Student: The target is a bacterial GCN5-related N-acetyltransferase: MLLKTDRLTIRHIVADDWKSIKAIWVDFRADAFSQYDKPHNTDDEDVRERIAKWAANSGREHLFFAVCLGDTVIGYATFHIREDSYELGYCFHSAYHGKGYAKESLTALFDYLATLGITKFTAGTAIQNIPSVSLLKSLGFQLIGTEDVSFYQDAQGNDIVFEGGIFELNTAR

The starting design is a 68-residue minibinder: RRVRKLPPQFGWYARRALSELLDLIDNREEFEDDDEYEERLRRYRRLFYSAADFYGDDIPEDIEELIN

Backbone model:
Amino acid sequence: MLLKTDRLTIRHIVADDWKSIKAIWVDFRADAFSQYDKPHNTDDEDVRERIAKWAANSGREHLFFAVCLGDTVIGYATFHIREDSYELGYCFHSAYHGKGYAKESLTALFDYLATLGITKFTAGTAIQNIPSVSLLKSLGFQLIGTEDVSFYQDAQGNDIVFEGGIFELNTAR
Amino acid sequence: RRVRKLPPQFGWYARRALSELLDLIDNREEFEDDDEYEERLRRYRRLFYSAADFYGDDIPEDIEELIN
């Protein structure tokens, strides 16, 4: 599968993408909103093994896509199968933020997935992650609720809690 | 219907998959067809394990016992 947009090429992730995806994960550690996600291990062997598993799984039940500008992987989008929907995830290297690439690629992916009968999506992001919330809203997601989320504990073993937004999208007419 | 508080070691996708799986287990009595329940249970387990692989989440022994 290969999708083309005005500026981008989108395809399933392959095992050889591991270096590019590592670079995105390392870059994310410095993001202003990195506290609102669980960090990926960036050890080379762990990344290689992880991305090989992603590549092997993509298209079986979950769907994992690389977003490319020319030959450069600038981000990825993941669709994790749930009971009757797919949960969206994405991450783009900060050098490519603010240029509409995420919206351009995800819009194309939703159109493609609709041709496969996939029209129901969820997404979770911190309410305080304004860029992520803005992107989801611009794609047509609606906030339907909130939940307490924690990925870290403080030095005393208490959960560090944030308010996670629960977003839904249905692209069916 | 029961809602369980989940420990923080799971990333976004495993948290949701586990929540759905535990909800299915906690509401077993809502199913009249044993084969339908068992098929859905196997599917939800598979989805939880694949979601946990996304971040390389470790699965605690007490969670393994709950879902199996």
């Amino acid at each position: 599968m290969l999708l083309k947009t005005d500026r981008l090429t989108i395809r399933h992730i392959v095992a050889d993408d591991w270096k590019s995806i590592k670079a995105i994960w390392v870059d994310f550690r410095a993001d202003a909103f990195s506290q609102y996600d669980k960090p990926h291990n960036t050890d080379d062997e762990d990344v290689r093994e992880r991305i090989a598993k992603w590549a092997a799984n993509s298209g079986r039940e979950h769907l994992f896509f690389a977003v490319c500008l020319g030959d450069t992987v600038i981000g990825y989008a993941t669709f994790h199968i749930r009971e009757d929907s797919y949960e969206l995830g994405y991450c783009f290297h900060s050098a490519y933020h603010g240029k509409g690439y995420a919206k351009e690629s995800l819009t194309a992916l939703f159109d493609y997935l609709a041709t496969l009968g996939i029209t129901k999506f969820t997404a979770g992001t911190a309410i305080q992650n304004i860029p992520s919330v803005s992107l989801l809203k611009s794609l047509g997601f609606q906030l339907i609720g909130t939940e307490d989320v924690s990925f870290y504990q403080d030095a005393q073993g208490n959960d560090i809690v944030f308010e996670g937004g629960i977003f839904e999208l249905n692209t069916a007419r | 219907r029961r809602v369980r508080k989940l420990p923080p070691q799971f990333g976004w996708y495993a948290r949701r998959a586990l929540s759905e799986l535990l909800d299915l287990i906690d509401n077993r009595e809502e199913f009249e067809d044993d084969d339908e329940y068992e098929e859905r249970l196997r599917r939800y387990r598979r989805l939880f394990y694949s979601a946990a692989d996304f971040y390389g989440d470790d699965i605690p022994e007490d969670i393994e016992e709950l879902i199996n």

Where do they meet?

Tutor: On the binder's first helix, Trp12 sits against the target's Gly124, Thr125, Val149, Phe151 and Phe162. On its second, Phe54 meets a largely aromatic patch including the target's Trp54, Phe64 and His80. Salt bridges flank both. All structures and binding effects here are computed predictions rather than laboratory measurements.

Student: Each trial mutates the best design so far, the parent. Would Trp12Ser/Tyr13Arg/Arg40Gln/Phe54Tyr help or hurt the interaction?

Tutor: Hurt badly, the predictions say. In the parent, Tyr13 touches the target's His80 and Glu87, and Arg40 pairs with its Glu83. Serine probably leaves Trp12's pocket empty, but the variant cannot be placed reliably, so its contacts are unknown.

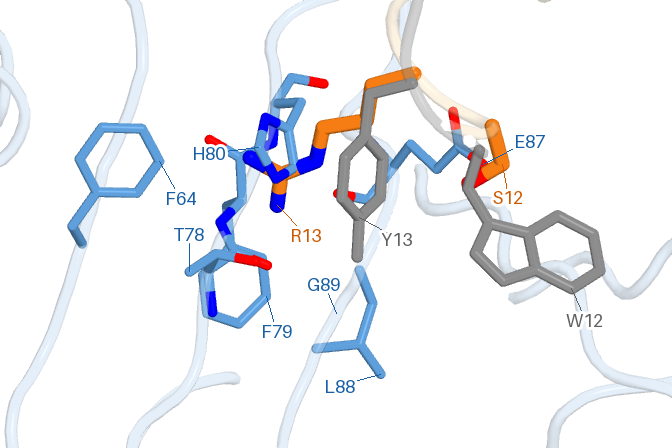
Trp12Ser/Tyr13Arg laid onto the parent's pose, with old side chains gray, new ones orange, and target residues including His80 and Glu87 blue. Only one of the repeated predictions is pictured each time, with dashes for its possible hydrogen bonds; a bond that most other predictions lack is treated as absent in the text.

Student: After Arg46Lys/Phe54Pro, does the binder bind more or less avidly?

Tutor: Less avidly, as modelled. Lys46 loses arginine's salt bridge to the target's Glu61. Pro54 makes a backbone hydrogen bond to the target's Trp54 but gives up the aromatic packing, and may also strain the second helix.

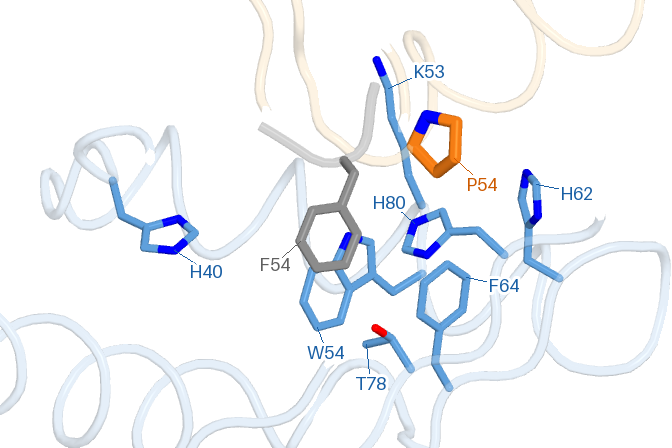
Phe54Pro near the target's Trp54, Phe64 and His80.

Student: Does Arg15Lys/Arg40Glu improve binding?

Tutor: No, predicted binding is worse. Binder position 15 only grazes the target either way, while Glu40 loses the salt bridge to the target's Glu83. The two acids may repel each other.

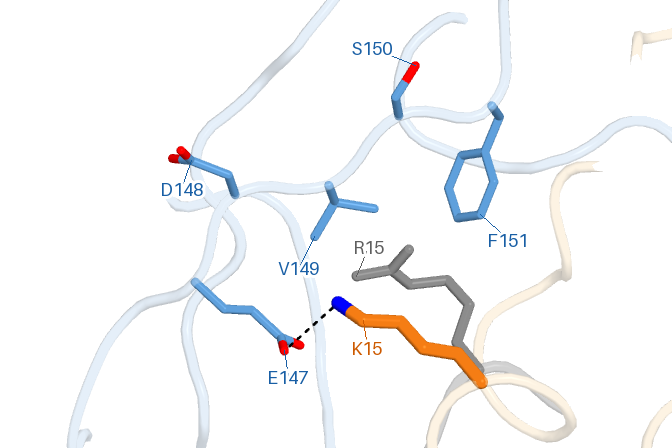
Arg15Lys near the target's Asp148 and Val149.

Student: Lys5His/Trp12Ile/Arg15Asn/Leu47Tyr: good idea or bad idea for binding?

Tutor: Bad idea; computed binding drops sharply. His5, Asn15 and Tyr47 reach the target's Ser150, Val149 and Glu87 respectively, and Ile12 still occupies tryptophan's pocket. But the binder shifts, losing hydrogen bonds to the target's Asp37 and Lys38. Isoleucine lacks tryptophan's broad ring and hydrogen-bond donor, which may contribute.

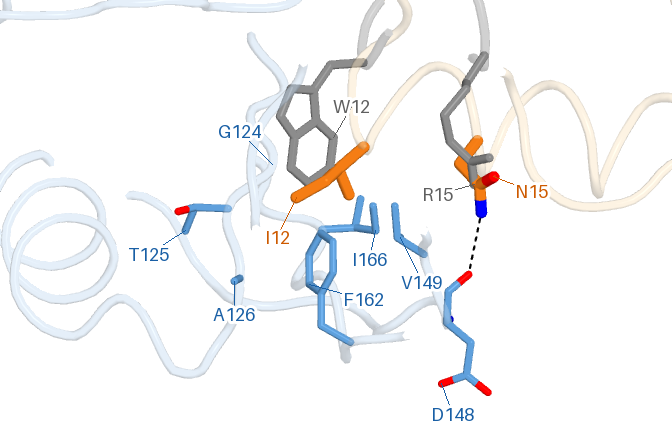
Trp12Ile/Arg15Asn near the target's Gly124, Val149 and Phe162.

Student: Does Arg16His/Leu47Arg/Phe54Glu/Asp62Glu make the association less stable?

Tutor: Yes, far less stable in the prediction, with no dependable placement. The parent's Arg16 pairs with the target's Glu147, its Leu47 rests on the target's Ile81, and its Asp62 makes no lasting contact. Putting charges at the hydrophobic binder positions 47 and 54 is plausibly costly.

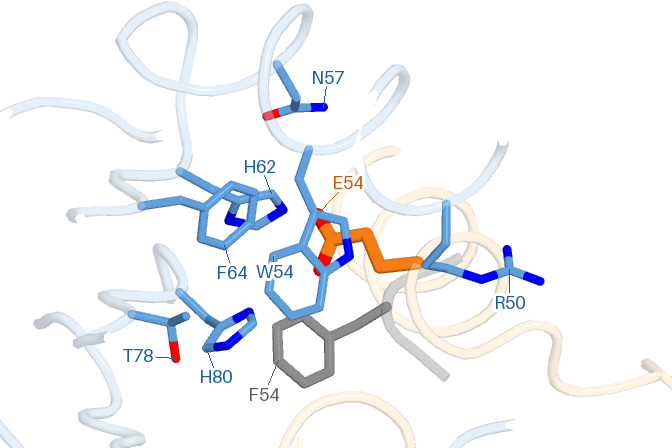
Phe54Glu laid onto the parent's pose, near the target's Trp54 and Phe64.

Student: Would Arg40Leu/Leu47Met help or hurt?

Tutor: Neither, really, by prediction. Leu40 forfeits the salt bridge to the target's Glu83, while flexible Met47 keeps the target's Ile81 and adds its Arg82. Either that bridge is dispensable or the added packing offsets it.

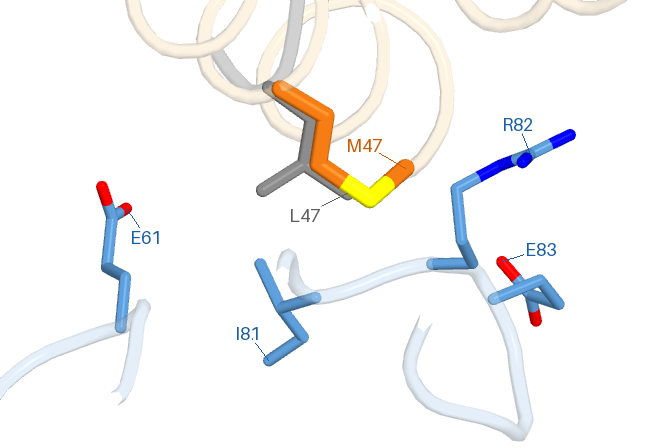
Leu47Met near the target's Ile81 and Arg82.

Student: After Leu47Gly/Asp53Glu/Phe54Val/Asp57Pro, is binding more or less avid?

Tutor: Much less avid, the model suggests. Gly47 lets go of the target's Ile81, Glu53 loses a backbone hydrogen bond to its Arg50, and Pro57 cannot pair with its Lys38. Val54 still reaches part of the aromatic patch. The losses probably add up.

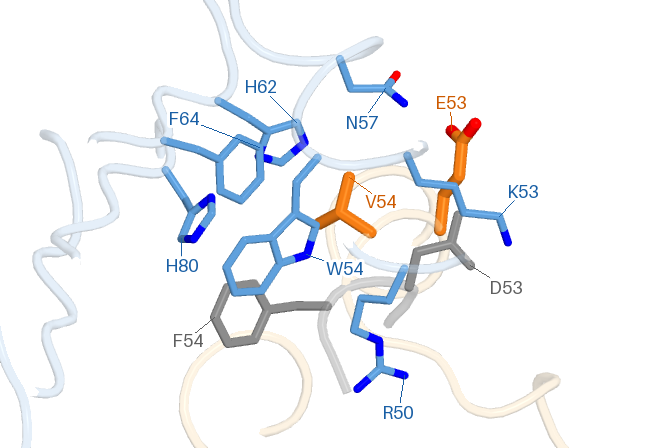
Phe54Val/Asp53Glu near the target's Arg50, Lys53 and Trp54.

Student: Does Pro8Leu/Gln9Trp improve binding?

Tutor: No, it is predicted to be roughly neutral. In the loop before the first helix, Leu8 extends proline's contact with the target's Ser150 through to its Gln153. Trp9 keeps the backbone hydrogen bond to the target's Lys38 and leans on it too. Hydrogen bonds lost from the second helix may cancel these gains.

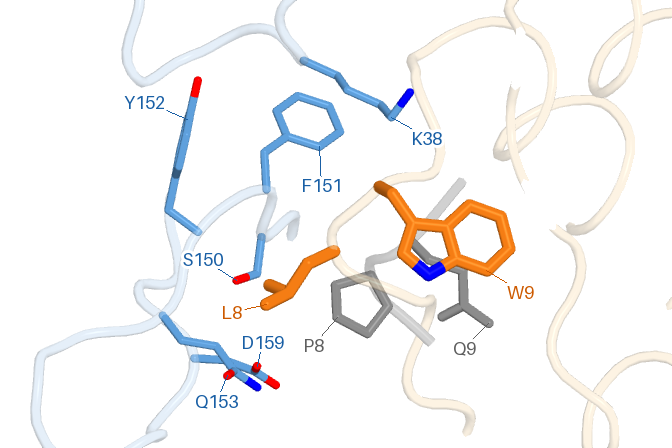
Pro8Leu/Gln9Trp near the target's Lys38, Ser150 and Phe151.

Student: Is Gln9Met/Arg16Met/Arg46Leu/Asp57Pro a good or bad idea?

Tutor: Bad; expected affinity falls steeply. Met9 loses the backbone hydrogen bond to the target's Lys38, the other mutations remove salt bridges to its Glu147, Glu61 and Lys38, and the binder moves. Nonpolar side chains seem poorly suited to these charged partners.

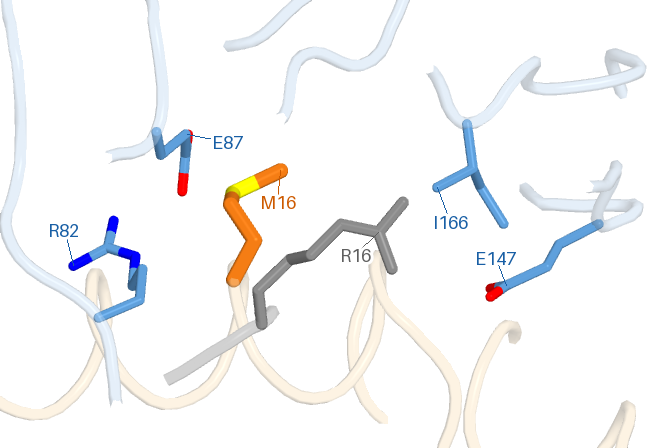
Arg16Met near the target's Glu87 and Glu147.

Student: Does Trp12Val/Tyr55Ile destabilize the association?

Tutor: Yes, greatly, as computed, and no trustworthy arrangement emerges. In the parent, both aromatics hydrogen-bond to the target's Asp37. The smaller, branched replacements cannot do that with their side chains and probably leave gaps.

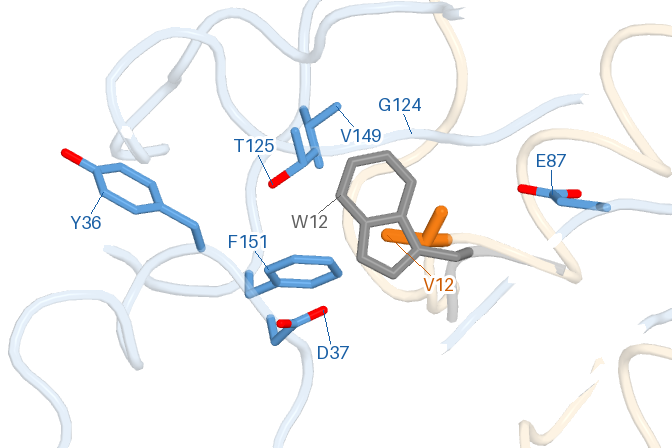
Trp12Val near the target's Asp37, Val149 and Phe151.

Student: Would Ser19Arg/Phe54Trp help or hurt?

Tutor: Help, according to the predictions, and this becomes the parent. Ser19 has no lasting contact, whereas the longer, positive Arg19 reaches from the first helix to the target's Glu147. The binder's Trp54 stays in the aromatic patch, trading the target's His40 and Thr78 for its Asn57 and His62. This trial cannot divide the credit.

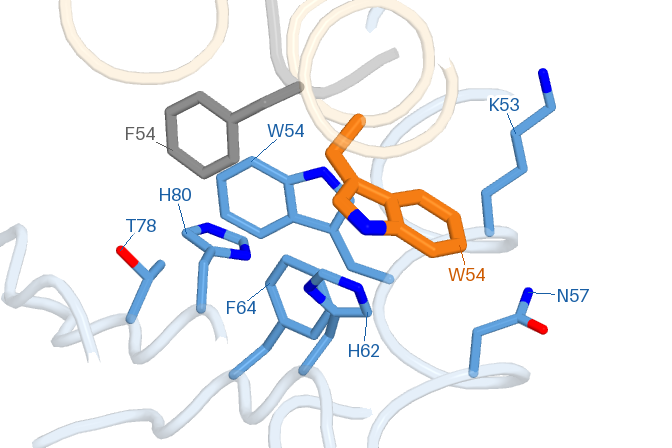
Phe54Trp near the target's Trp54, Asn57 and His62.

Student: After Tyr13Asn/Glu20Gln/Arg46Asn/Gly56Trp, does it bind more or less avidly?

Tutor: Far less avidly, as modelled. Asn13 exchanges much of tyrosine's packing for hydrogen bonds to the target's His80 and Arg82, while Gln20 and Asn46 lose salt bridges to its Arg82 and Glu61. Trp56 adds contact with the target's Trp25, Asn41 and Arg50, apparently too little to compensate.

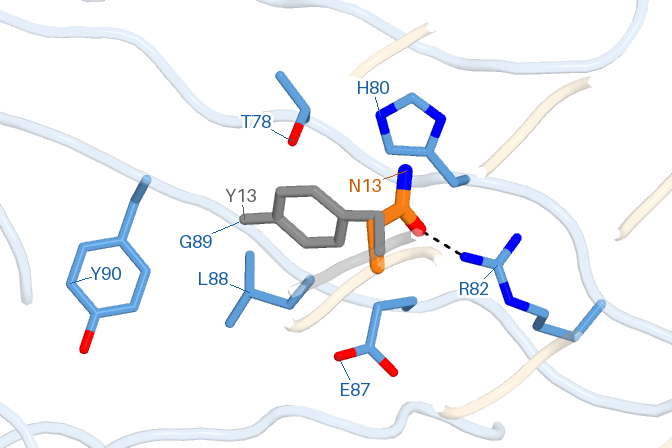
Tyr13Asn near the target's His80, Arg82 and Glu87.

Student: Does Phe10Leu/Tyr13Phe/Arg15Met/Trp54Phe improve binding?

Tutor: Yes, predicted binding improves, and all four carry forward with Arg19. Phe13 keeps tyrosine's contacts and adds the target's Leu88, suggesting the hydroxyl is unnecessary. Met15 stays on the target's Val149 but drops the parent's bonds to its Glu147 and Asp148, both of which Arg19 now engages; perhaps one arginine there is enough. Leu10 remains marginal, and Phe54 returns to the aromatic patch.

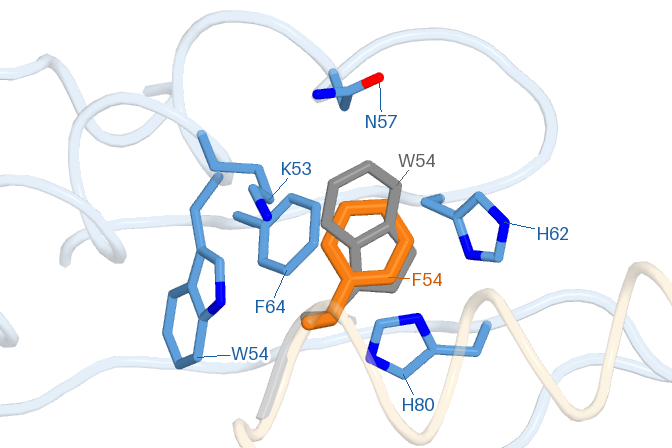
Trp54Phe near the target's Lys53, Trp54 and Phe64.

Student: Glu20Asp/Phe54Asn: good idea or bad?

Tutor: Neither, really. Computed binding holds steady, and the parent stays. The shorter Asp20 still pairs with the target's Arg82. Asn54 loses the ring's packing but hydrogen-bonds to the target's Asn57, which may compensate.

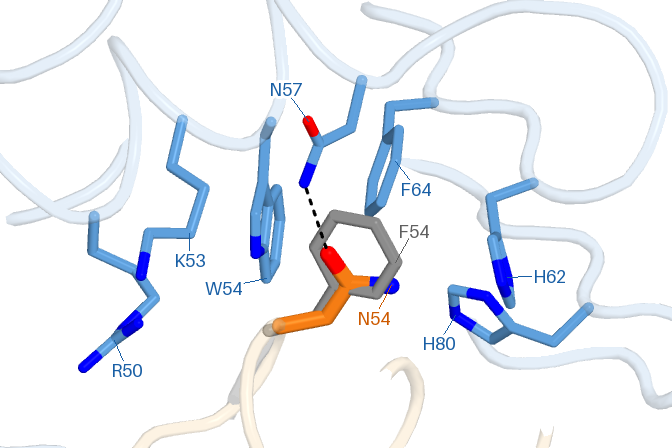
Phe54Asn near the target's Trp54 and Asn57.

Student: Does Leu10Val/Phe13Leu make the association less stable?

Tutor: Yes, it is predicted to be less stable. Val10, like leucine, only skims the target. Leu13 keeps the target's Glu87 and gains a backbone hydrogen bond to its Arg82, but loses its His80, Leu88 and Gly89. A flat ring probably covers those strands better.

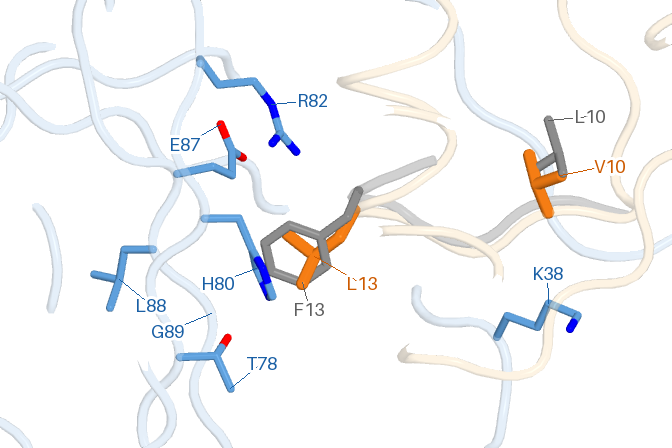
Phe13Leu/Leu10Val near the target's Lys38, His80 and Glu87.

Student: Which design comes out best overall?

Tutor: The one carrying Phe10Leu/Tyr13Phe/Arg15Met/Ser19Arg, predicted to bind far better than the start, with a confidently modelled interface: RRVRKLPPQLGWFAMRALRELLDLIDNREEFEDDDEYEERLRRYRRLFYSAADFYGDDIPEDIEELIN

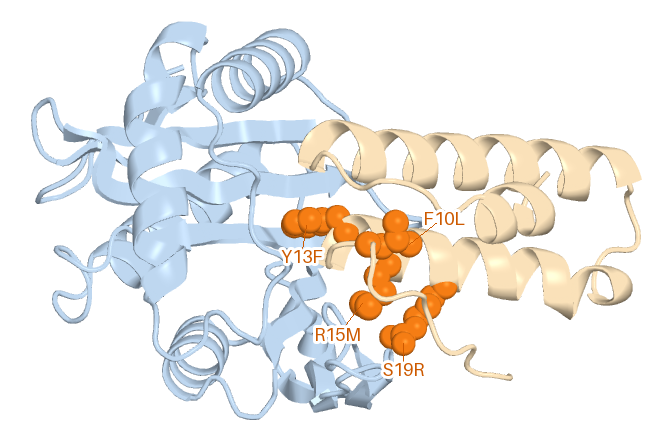
The final complex, with the target pale blue, the binder pale orange and side chains that differ from the start as orange spheres.

Student: So what does this target want from a binder?

Tutor: On the first helix, the predictions favor Trp12 in the pocket lined by the target's Val149, Phe151 and Phe162, and an aromatic ring at 13 against its His80 and Glu87. They also favor complementary charges: Arg16 and Arg19 for the target's Glu147, an acid at 20 for its Arg82, Arg46 for its Glu61 and Asp57 for its Lys38.

On the second helix, they favor leucine or methionine at 47 and keeping Tyr55. Binder position 54 accepts phenylalanine or tryptophan, and even asparagine alongside Asp20. They disfavor shrinking Trp12, removing the ring at 13, proline or glutamate at 54, glutamate at 40, and stripping several salt bridges at once. Since every trial combines mutations, each of these preferences is an inference.